User: A proline on one of the target's loops lies against two aromatic framework residues of this nanobody. The target is an EFTs/EF1B translation elongation factor dimerisation domain-containing protein from a Xanthomonadales bacterium.

Target sequence: MSRPSAPALRYREAYVHENRIGVLVEFALESEFTMRIDAFGELARQVAMQIAATDPSSLEALLEQAWLRAPERSVATHIGQVGAVLQERLEIARFIRWG

Starting nanobody: QVQLQESGGGLVQAGGSLRLSCAASGTTISENTSGWYRQAPGKERELVASIVRWIFIDYADSVKGRFTISRDNAKNTVYLQMNSLKPEDTAVYYCAVWRTGRGGTPEQYVYWGQGTQVTVSS

Modelled complex:
């Protein structure tokens, strides 16, 4: 059975491409230690870049997109795989894109 | 209505070069993210190089310094120049266009070409 509540901690990643596209994405996670791990930081940046590149209309649309670097899997699946490696429950809480 | 027409693949010896082309219709390359992907037998399709809408370019680490992605907006065509080819570059290469907007399954956000075989002999 999946749990209904989201993890309590928040991490925010910002990405601005040449003053033309701005992205702010917020992750939910359970451990402050994960915030310092290079693999999580790289995931956060890659998700922000995916949002900038593909302009998803909603969180649901983003999660269903093919992952840009490995399109055989969805964004949701990729986040789950990274979470499994880090032994962390990772979710995207929200995002916004200007561009 | 989006159609991607690839060309330029073939057989080449290690150390050689090939240039792949992908002519697009039904979409404007300069307004979308486009790129090249490859798939070797038994492996997942992986990004080789992409151009995000404006000028952002991303390369797989394994091809940096050897491959160059470019585009000709007037011809609505994206290119992949492949130099110093190695046997491990052998794969089917796919052109892809990531439409902005929306609202469908992942397949509806990404349009693929038919693929072109690149084979690098040692």
């Amino acid at each position: 059975m999946s749990r209904p509540s989201a993890p309590a901690l928040r991490y925010r990643e910002a990405y601005v491409h040449e003053n033309r596209i701005g992205v702010l994405v917020e992750f939910a996670l359970e451990s402050e230690f994960t915030m310092r791990i290079d693999a999580f930081g790289e995931l956060a940046r890659q998700v922000a870049m995916q949002i900038a590149a593909t302009d998803p209309s909603s969180l649901e649309a983003l999660l269903e997109q093919a992952w840009l670097r490995a399109p055989e899997r969805s964004v949701a699946t990729h986040i789950g795989q990274v979470g499994a490696v880090l032994q962390e429950r990772l979710e995207i809480a929200r995002f916004i894109r200007w561009g | 209505q989006v159609q991607l027409q690839e060309s330029g693949g073939g057989l080449v010896q290690a150390g050689g070069s090939l240039r792949l082309s992908c002519a697009a219709s039904g979409t404007t390359i300069s307004e979308n993210t486009s790129g090249w992907y490859r798939q070797a037998p038994g492996k997942e399709r992986e990004l080789v190089a992409s151009i995000v809408r404006w000028i952002f370019i991303d390369y797989a680490d394994s091809v940096k310094g050897r491959f160059t992605i470019s585009r000709d907006n007037a011809k609505n065509t994206v290119y992949l120049q492949m130099n110093s080819l190695k046997p491990e570059d052998t794969a089917v290469y796919y052109c892809a266009v990531w439409r902005t907007g929306r609202g469908g399954t992942p397949e509806q956000y990404v349009y693929w070409g038919q693929g072109t075989q690149v084979t690098v002999s040692s």

How do they meet?

Advisor: Every structure and outcome here is computed, with no experiment behind it. Numbering runs sequentially along each chain, not by an antibody scheme. The proline is target P71, touched by binder Y37 and W112. Binder D58 forms a salt bridge with target R69, F56 rests on target H17 and M49, and W98 on target A66 and L68. Each mutant is built on the baseline, the best binder so far, and compared with it.

User: Is binding impaired by F56Y/G101D?

Advisor: No, it's predicted to be preserved, and the baseline stays. In CDR2, tyrosine keeps the ring contacts with target H17 and M49 and also reaches Y15, to no evident benefit. Position 101, in CDR3, has no lasting target contact either way.

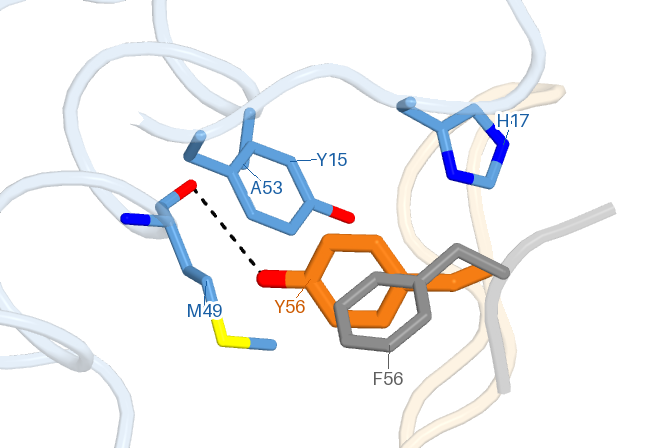
F56Y near target Y15, H17, M49 and A53, with the old side chain gray, the new one orange and target residues blue. In every panel, a dashed line is a polar contact in that particular model; the text counts only contacts that most of the models share.

User: Is the I55V/D58K mutant a weaker or stronger partner for the target?

Advisor: Weaker, the prediction suggests, and it cannot be placed reliably. In the baseline, CDR2's I55 touches target E18 and D58 pairs with target R69. Lysine would put a positive charge beside that arginine, a plausible cause, though the shorter valine may contribute.

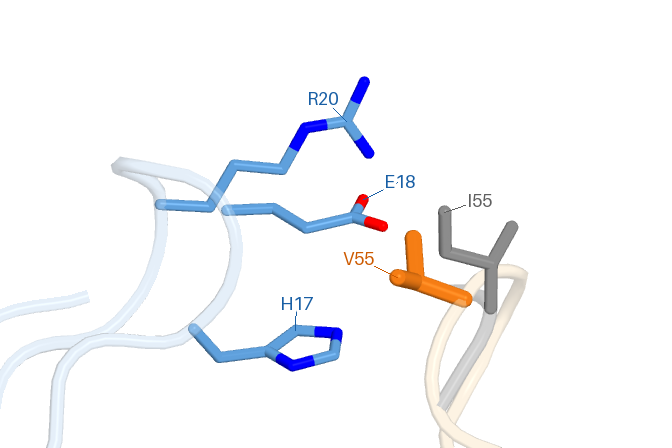
I55V, overlaid on the earlier pose, with target H17, E18 and R20.

User: Does W98F/P106R reduce how well the binder holds onto the target?

Advisor: No, the predicted hold is about the same, so neither CDR3 mutation is kept. The binder shifts, and the smaller ring at 98 trades target A66 for P71 while retaining L68. Where P106 only grazed target E64, arginine forms a salt bridge and touches A61. Binder Q108 gains a hydrogen bond to the target backbone and T33 loses one, so gains and losses may cancel.

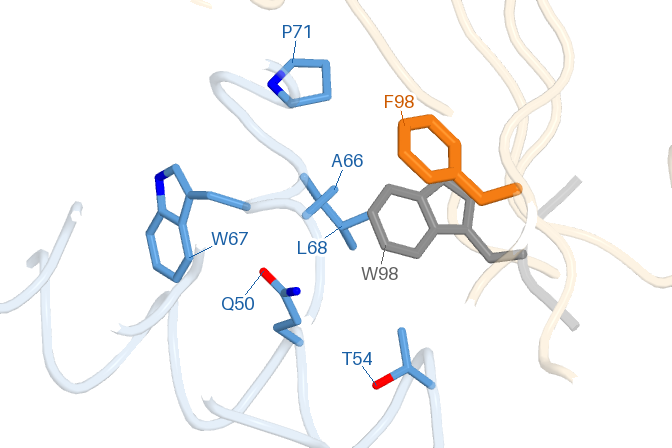
W98F with target T54, A66, L68 and P71.

User: Is binding impaired by G101S/Q108R?

Advisor: Not at all; it's predicted to be enhanced, and this becomes the baseline. Neither CDR3 position touches the target steadily, before or after, so the effect looks indirect. In a shifted pose, binder V52 gains target L68, F56 gains A53 and W98 gains P71. Binder R53 also escapes the like charge of target R97. These changes apparently outweigh losing binder T33's hydrogen bond and W54's contact with target R20.

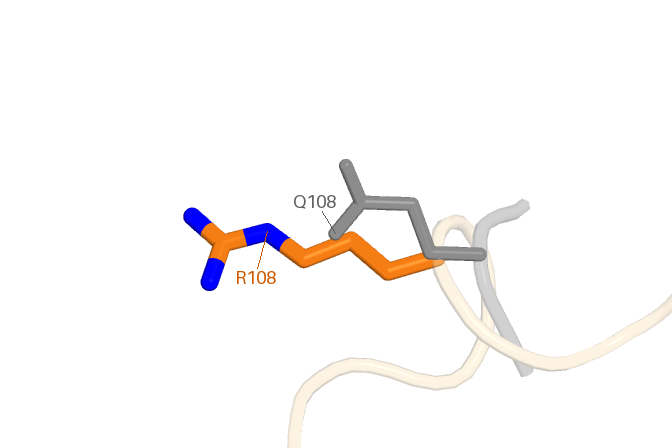
Q108R, with the old binder overlaid on the new pose and no target residue near enough to draw.

User: Is V52T/I55V a weaker or stronger partner?

Advisor: Much weaker, by prediction, with no dependable pose. In CDR2, V52 sits against target A53 and L68, while I55 now only brushes target H17 and R20. Threonine would bring a hydroxyl into a nonpolar contact, which may be costly, but I55V has now appeared in two weaker mutants.

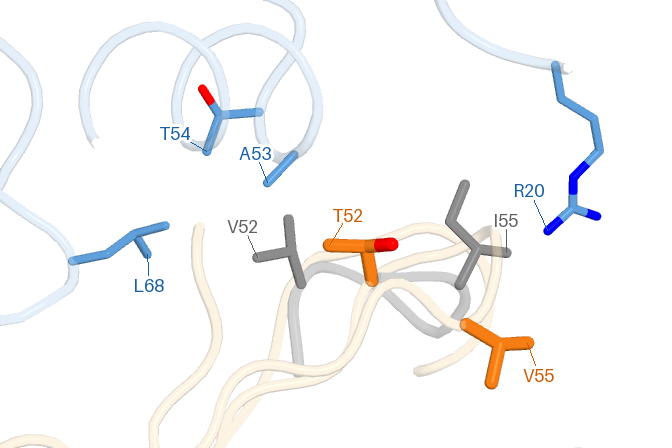
V52T and I55V with target R20, A53, T54 and L68.

User: Does T33F/V52W loosen the hold?

Advisor: Yes, the modelled hold is reduced. In CDR1, phenylalanine leans on target L68, which threonine hardly reached. W52 gives up L68, touches target I21 and A53, and hydrogen-bonds to the A53 backbone. The binder moves, and F56 loses target A52 and A53, so the added bulk may displace useful packing.

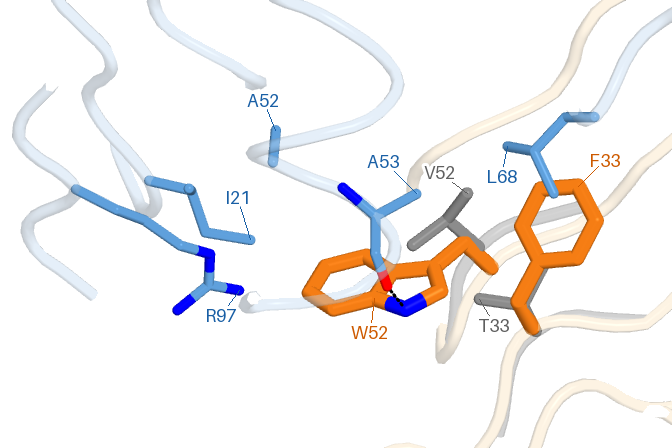
V52W and T33F with target I21, A53 and L68, the old binder overlaid on the new pose.

User: Is binding impaired by G103K/V110T?

Advisor: Yes, severely in the prediction, and the pose is uncertain. Both lie in CDR3, where G103 skims target E64 and V110 lies on target P71. Lysine might be expected to suit the glutamate, so a polar threonine against the proline ring is a reasonable suspect, though the two aren't separated.

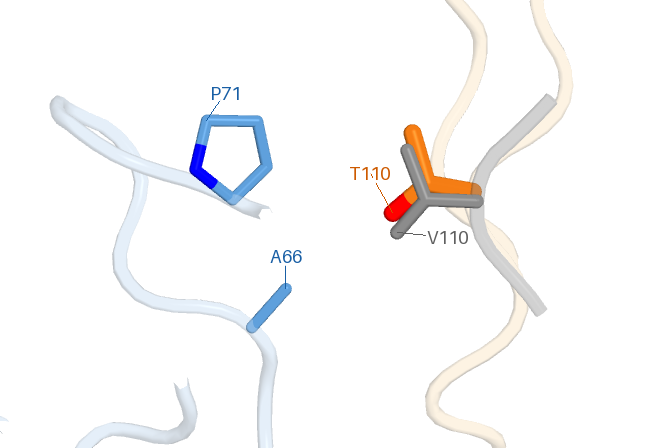
V110T with target A66 and P71.

User: Is F56W/T100R a weaker or stronger partner?

Advisor: Weaker, it appears from the model, which finds no convincing arrangement. Baseline F56 fits among target Y15, H17, A52 and A53, and CDR3's T100 touches target T54. Both replacements are larger, and either could crowd its site.

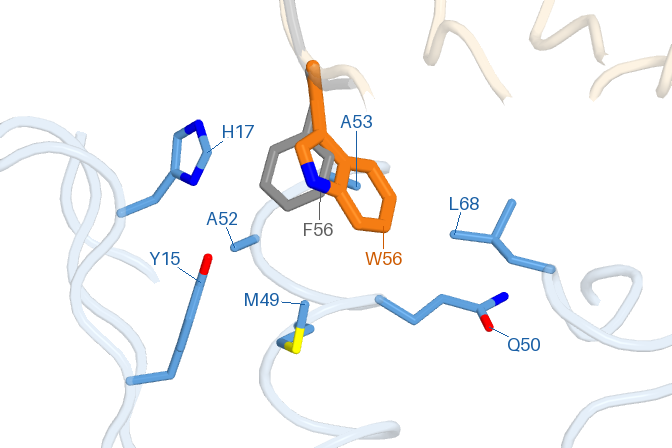
F56W, overlaid on the earlier pose, with target Y15, H17, A52 and A53.

User: Does R53I/G103E reduce the hold?

Advisor: Yes, the predicted hold drops sharply, with no trustworthy pose. Binder R53, in CDR2, only grazes target A53, T54 and D55, so it has little direct contact to lose. Glutamate at 103 would bring a negative charge toward target E64, and repulsion is one possible explanation.

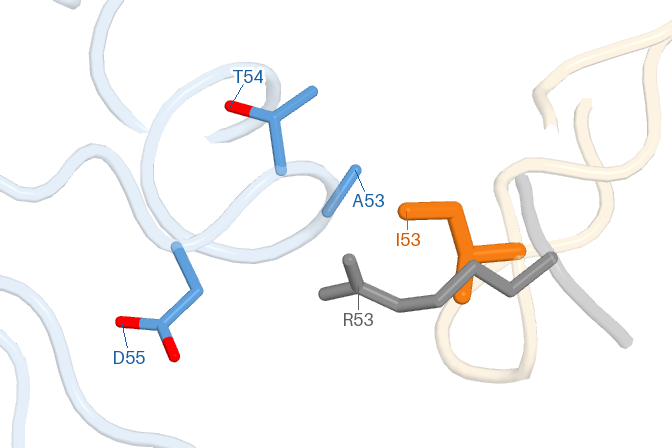
R53I, overlaid on the earlier pose, with target A53, T54 and D55.

User: Is binding impaired by D58E/G104A?

Advisor: Yes, it's predicted to be impaired, and the placement is doubtful. Glutamate keeps the charge that pairs D58 with target R69, but its extra length may misalign the bridge. Alternatively, CDR3 may need the flexibility of G104, which just brushes target E64.

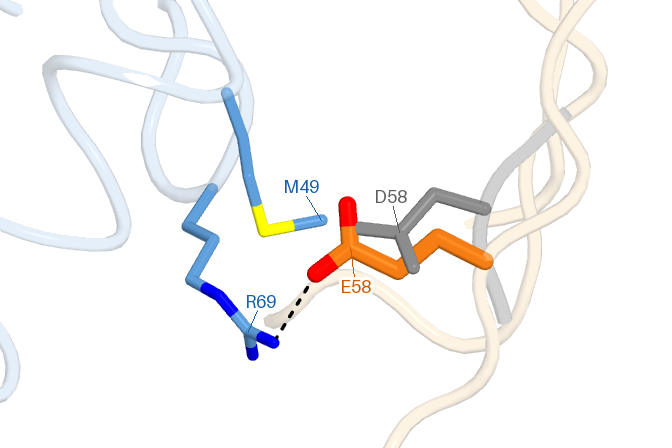
D58E with target M49 and R69.

User: Is R53H/G104L a weaker or stronger partner?

Advisor: Far weaker, as modelled, without a settled pose. Both original residues make only marginal contacts, R53 around target D55 and G104 at target E64, so lost contacts explain little. Both replacements of G104 accompany losses, suggesting that the loop has little tolerance for a side chain there.

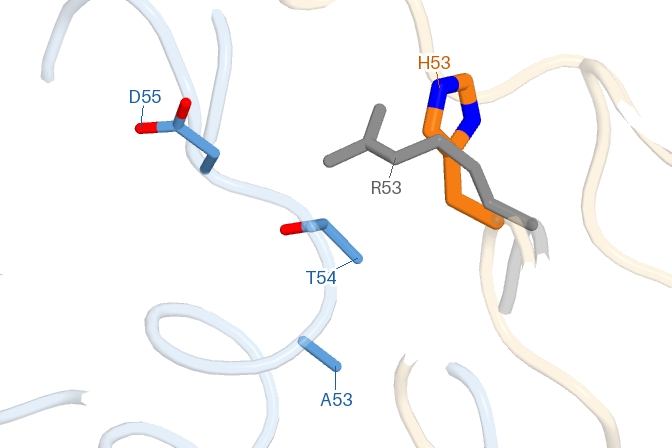
R53H, overlaid on the earlier pose, with target A53, T54 and D55.

User: Does V52I/F56T weaken the hold?

Advisor: Yes, the computed hold is reduced. Isoleucine keeps target A53 but swaps L68 for H17. Threonine hydrogen-bonds to target H17, yet lacks the ring's contacts with Y15, A52 and A53. The binder shifts, gaining framework contacts that include a salt bridge from its E44 to target R73, while W98 and V110 leave target P71. The new polar contacts apparently don't repay the lost packing.

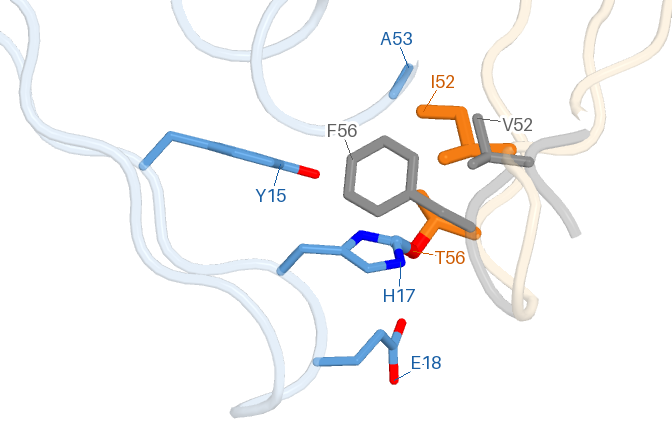
F56T and V52I with target Y15, H17, E18 and A53, the old binder overlaid on the new pose.

User: Is binding impaired by V52S/R53H?

Advisor: Yes, impaired according to the prediction, with no reliable pose. Serine is small and polar, and probably cannot cover target A53 and L68 as valine does. Histidine replaces a residue with little contact, but it also appeared in another weaker mutant and could share the blame.

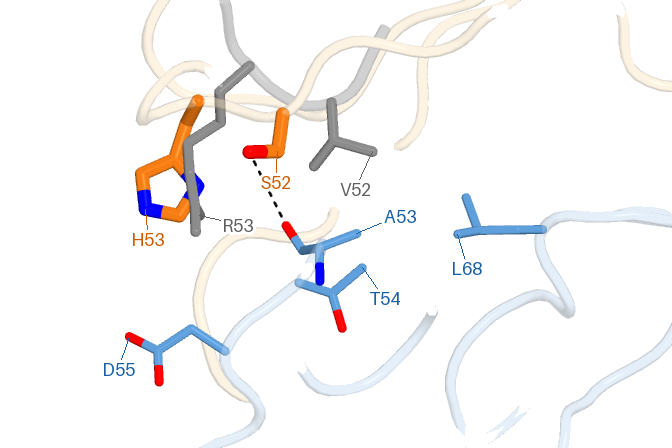
V52S and R53H with target A53, T54, D55 and L68.

User: Is R53A/G103R a weaker or stronger partner?

Advisor: Stronger, the model indicates, and both mutations enter the baseline. Alanine drops the faint contacts of binder R53, and F56 loses target A52. Arginine at 103 reaches a target helix, lying along A61 and E64 and forming a salt bridge with E64. That may drive the gain, but the earlier lysine mutant warns that positive charge there is no guarantee.

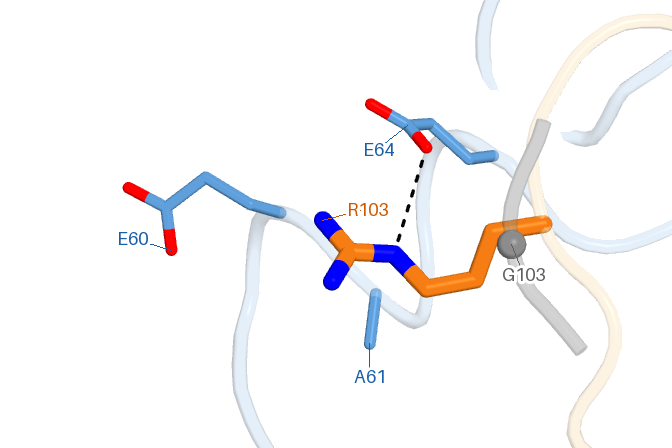
G103R with target E60, A61 and E64.

User: Does W98F/T105S reduce the hold?

Advisor: Yes, the predicted hold is greatly reduced. Phenylalanine touches the same target residues as tryptophan, A66, L68 and P71, and CDR3 position 105 has no lasting contact in either form. The pose moves, but the contacts don't explain so large a loss.

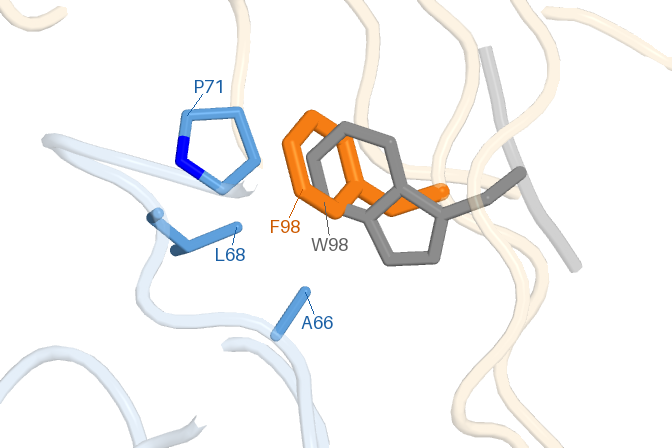
W98F with target A66, L68 and P71.

User: Is binding impaired by F56Y/P106S?

Advisor: Yes, it's predicted to be heavily impaired. Tyrosine keeps target H17 and A53 and adds I21 and A52, while binder R108 picks up target S74. However, P106 now nestles against target A66, R73 and S74, and serine loses all of that. Since F56Y was tolerated earlier, losing proline's packing and stiffness is the likelier cause.

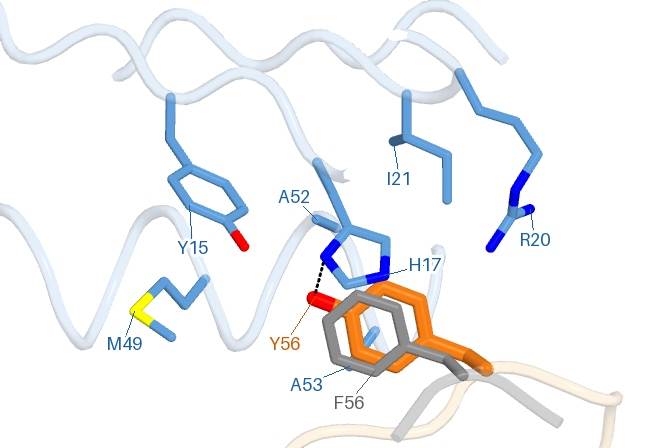
F56Y with target H17, I21, A52 and A53.

User: Is R103N/E107P a weaker or stronger partner?

Advisor: Stronger, in the prediction, and it becomes the baseline. Asparagine gives up the bridge to target E64 and hydrogen-bonds to target S57 instead. In CDR3, E107 just reached the like-charged target E72, whereas proline settles against A66, E72, R73 and S74. Binder R102 gains contacts with target D55 and S57, though T100 leaves T54. Charge relief, a stiffer loop and the new bonds could all contribute.

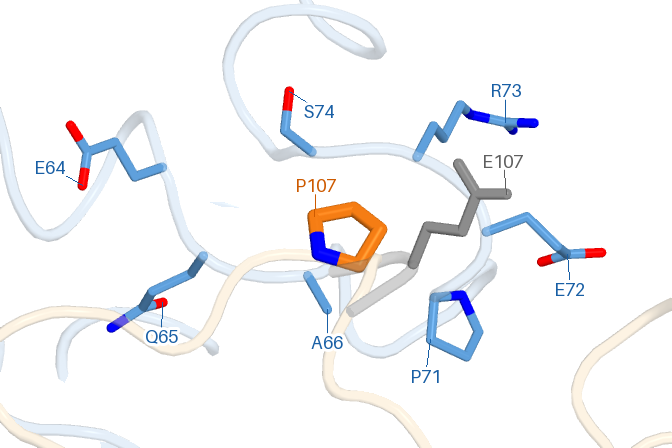
E107P with target A66, E72, R73 and S74, the old binder overlaid on the new pose.

User: Does T33V/W98F loosen the hold?

Advisor: Yes, the hold is expected to be reduced. Valine makes fuller contact with target L68 than threonine did, and F98 retains target A66, L68 and P71. Binder I55 gains a backbone hydrogen bond to target H17 and T100 regains T54, but F56 exchanges target Y15 and M49 for I21. That exchange, or the smaller ring at 98, may account for the loss.

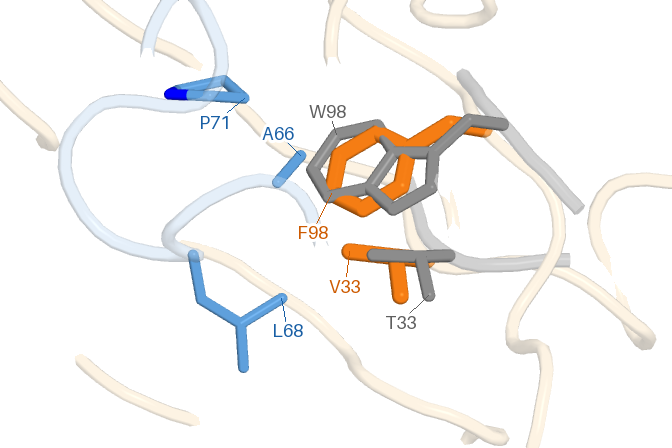
W98F and T33V with target A66, L68 and P71.

User: Which design comes out best overall?

Advisor: The one carrying R53A/G101S/G103N/E107P/Q108R relative to the start. It is predicted to bind far better, with a confidently modelled interface.

Final nanobody: QVQLQESGGGLVQAGGSLRLSCAASGTTISENTSGWYRQAPGKERELVASIVAWIFIDYADSVKGRFTISRDNAKNTVYLQMNSLKPEDTAVYYCAVWRTSRNGTPPRYVYWGQGTQVTVSS

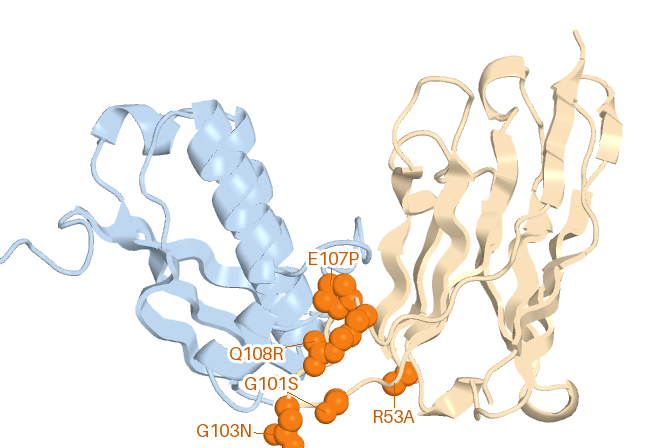
The final complex, with the target pale blue, the binder pale orange and side chains that differ from the start as orange spheres.

User: What does this target want from a binder?

Advisor: The predictions favor nonpolar cover for target A66, L68 and P71, supplied by binder Y37, W98, V110 and W112, with Y37 also hydrogen-bonding to the L68 backbone. They favor a compact valine at binder 52 against target A53 and L68, and phenylalanine at 56 among target Y15, H17, M49 and A53. Proline at binder 107 suits the target's E72 to S74 loop.

Polar contacts complete the site. Binder D58 pairs with target R69, which L47 also touches, R102 pairs with target D55, and N103 hydrogen-bonds to target S57. The backbone of binder T105 bonds to that of target A66.

Mutations came in pairs, so individual blame is tentative. Still, the predictions argue against polar or larger residues at binder 52, threonine or tryptophan at 56, changing D58, glutamate at 103, replacing G104, serine at 106 and threonine at 110. Shrinking W98 never accompanies a gain, and extra contacts bring no predicted benefit where the existing packing is disturbed.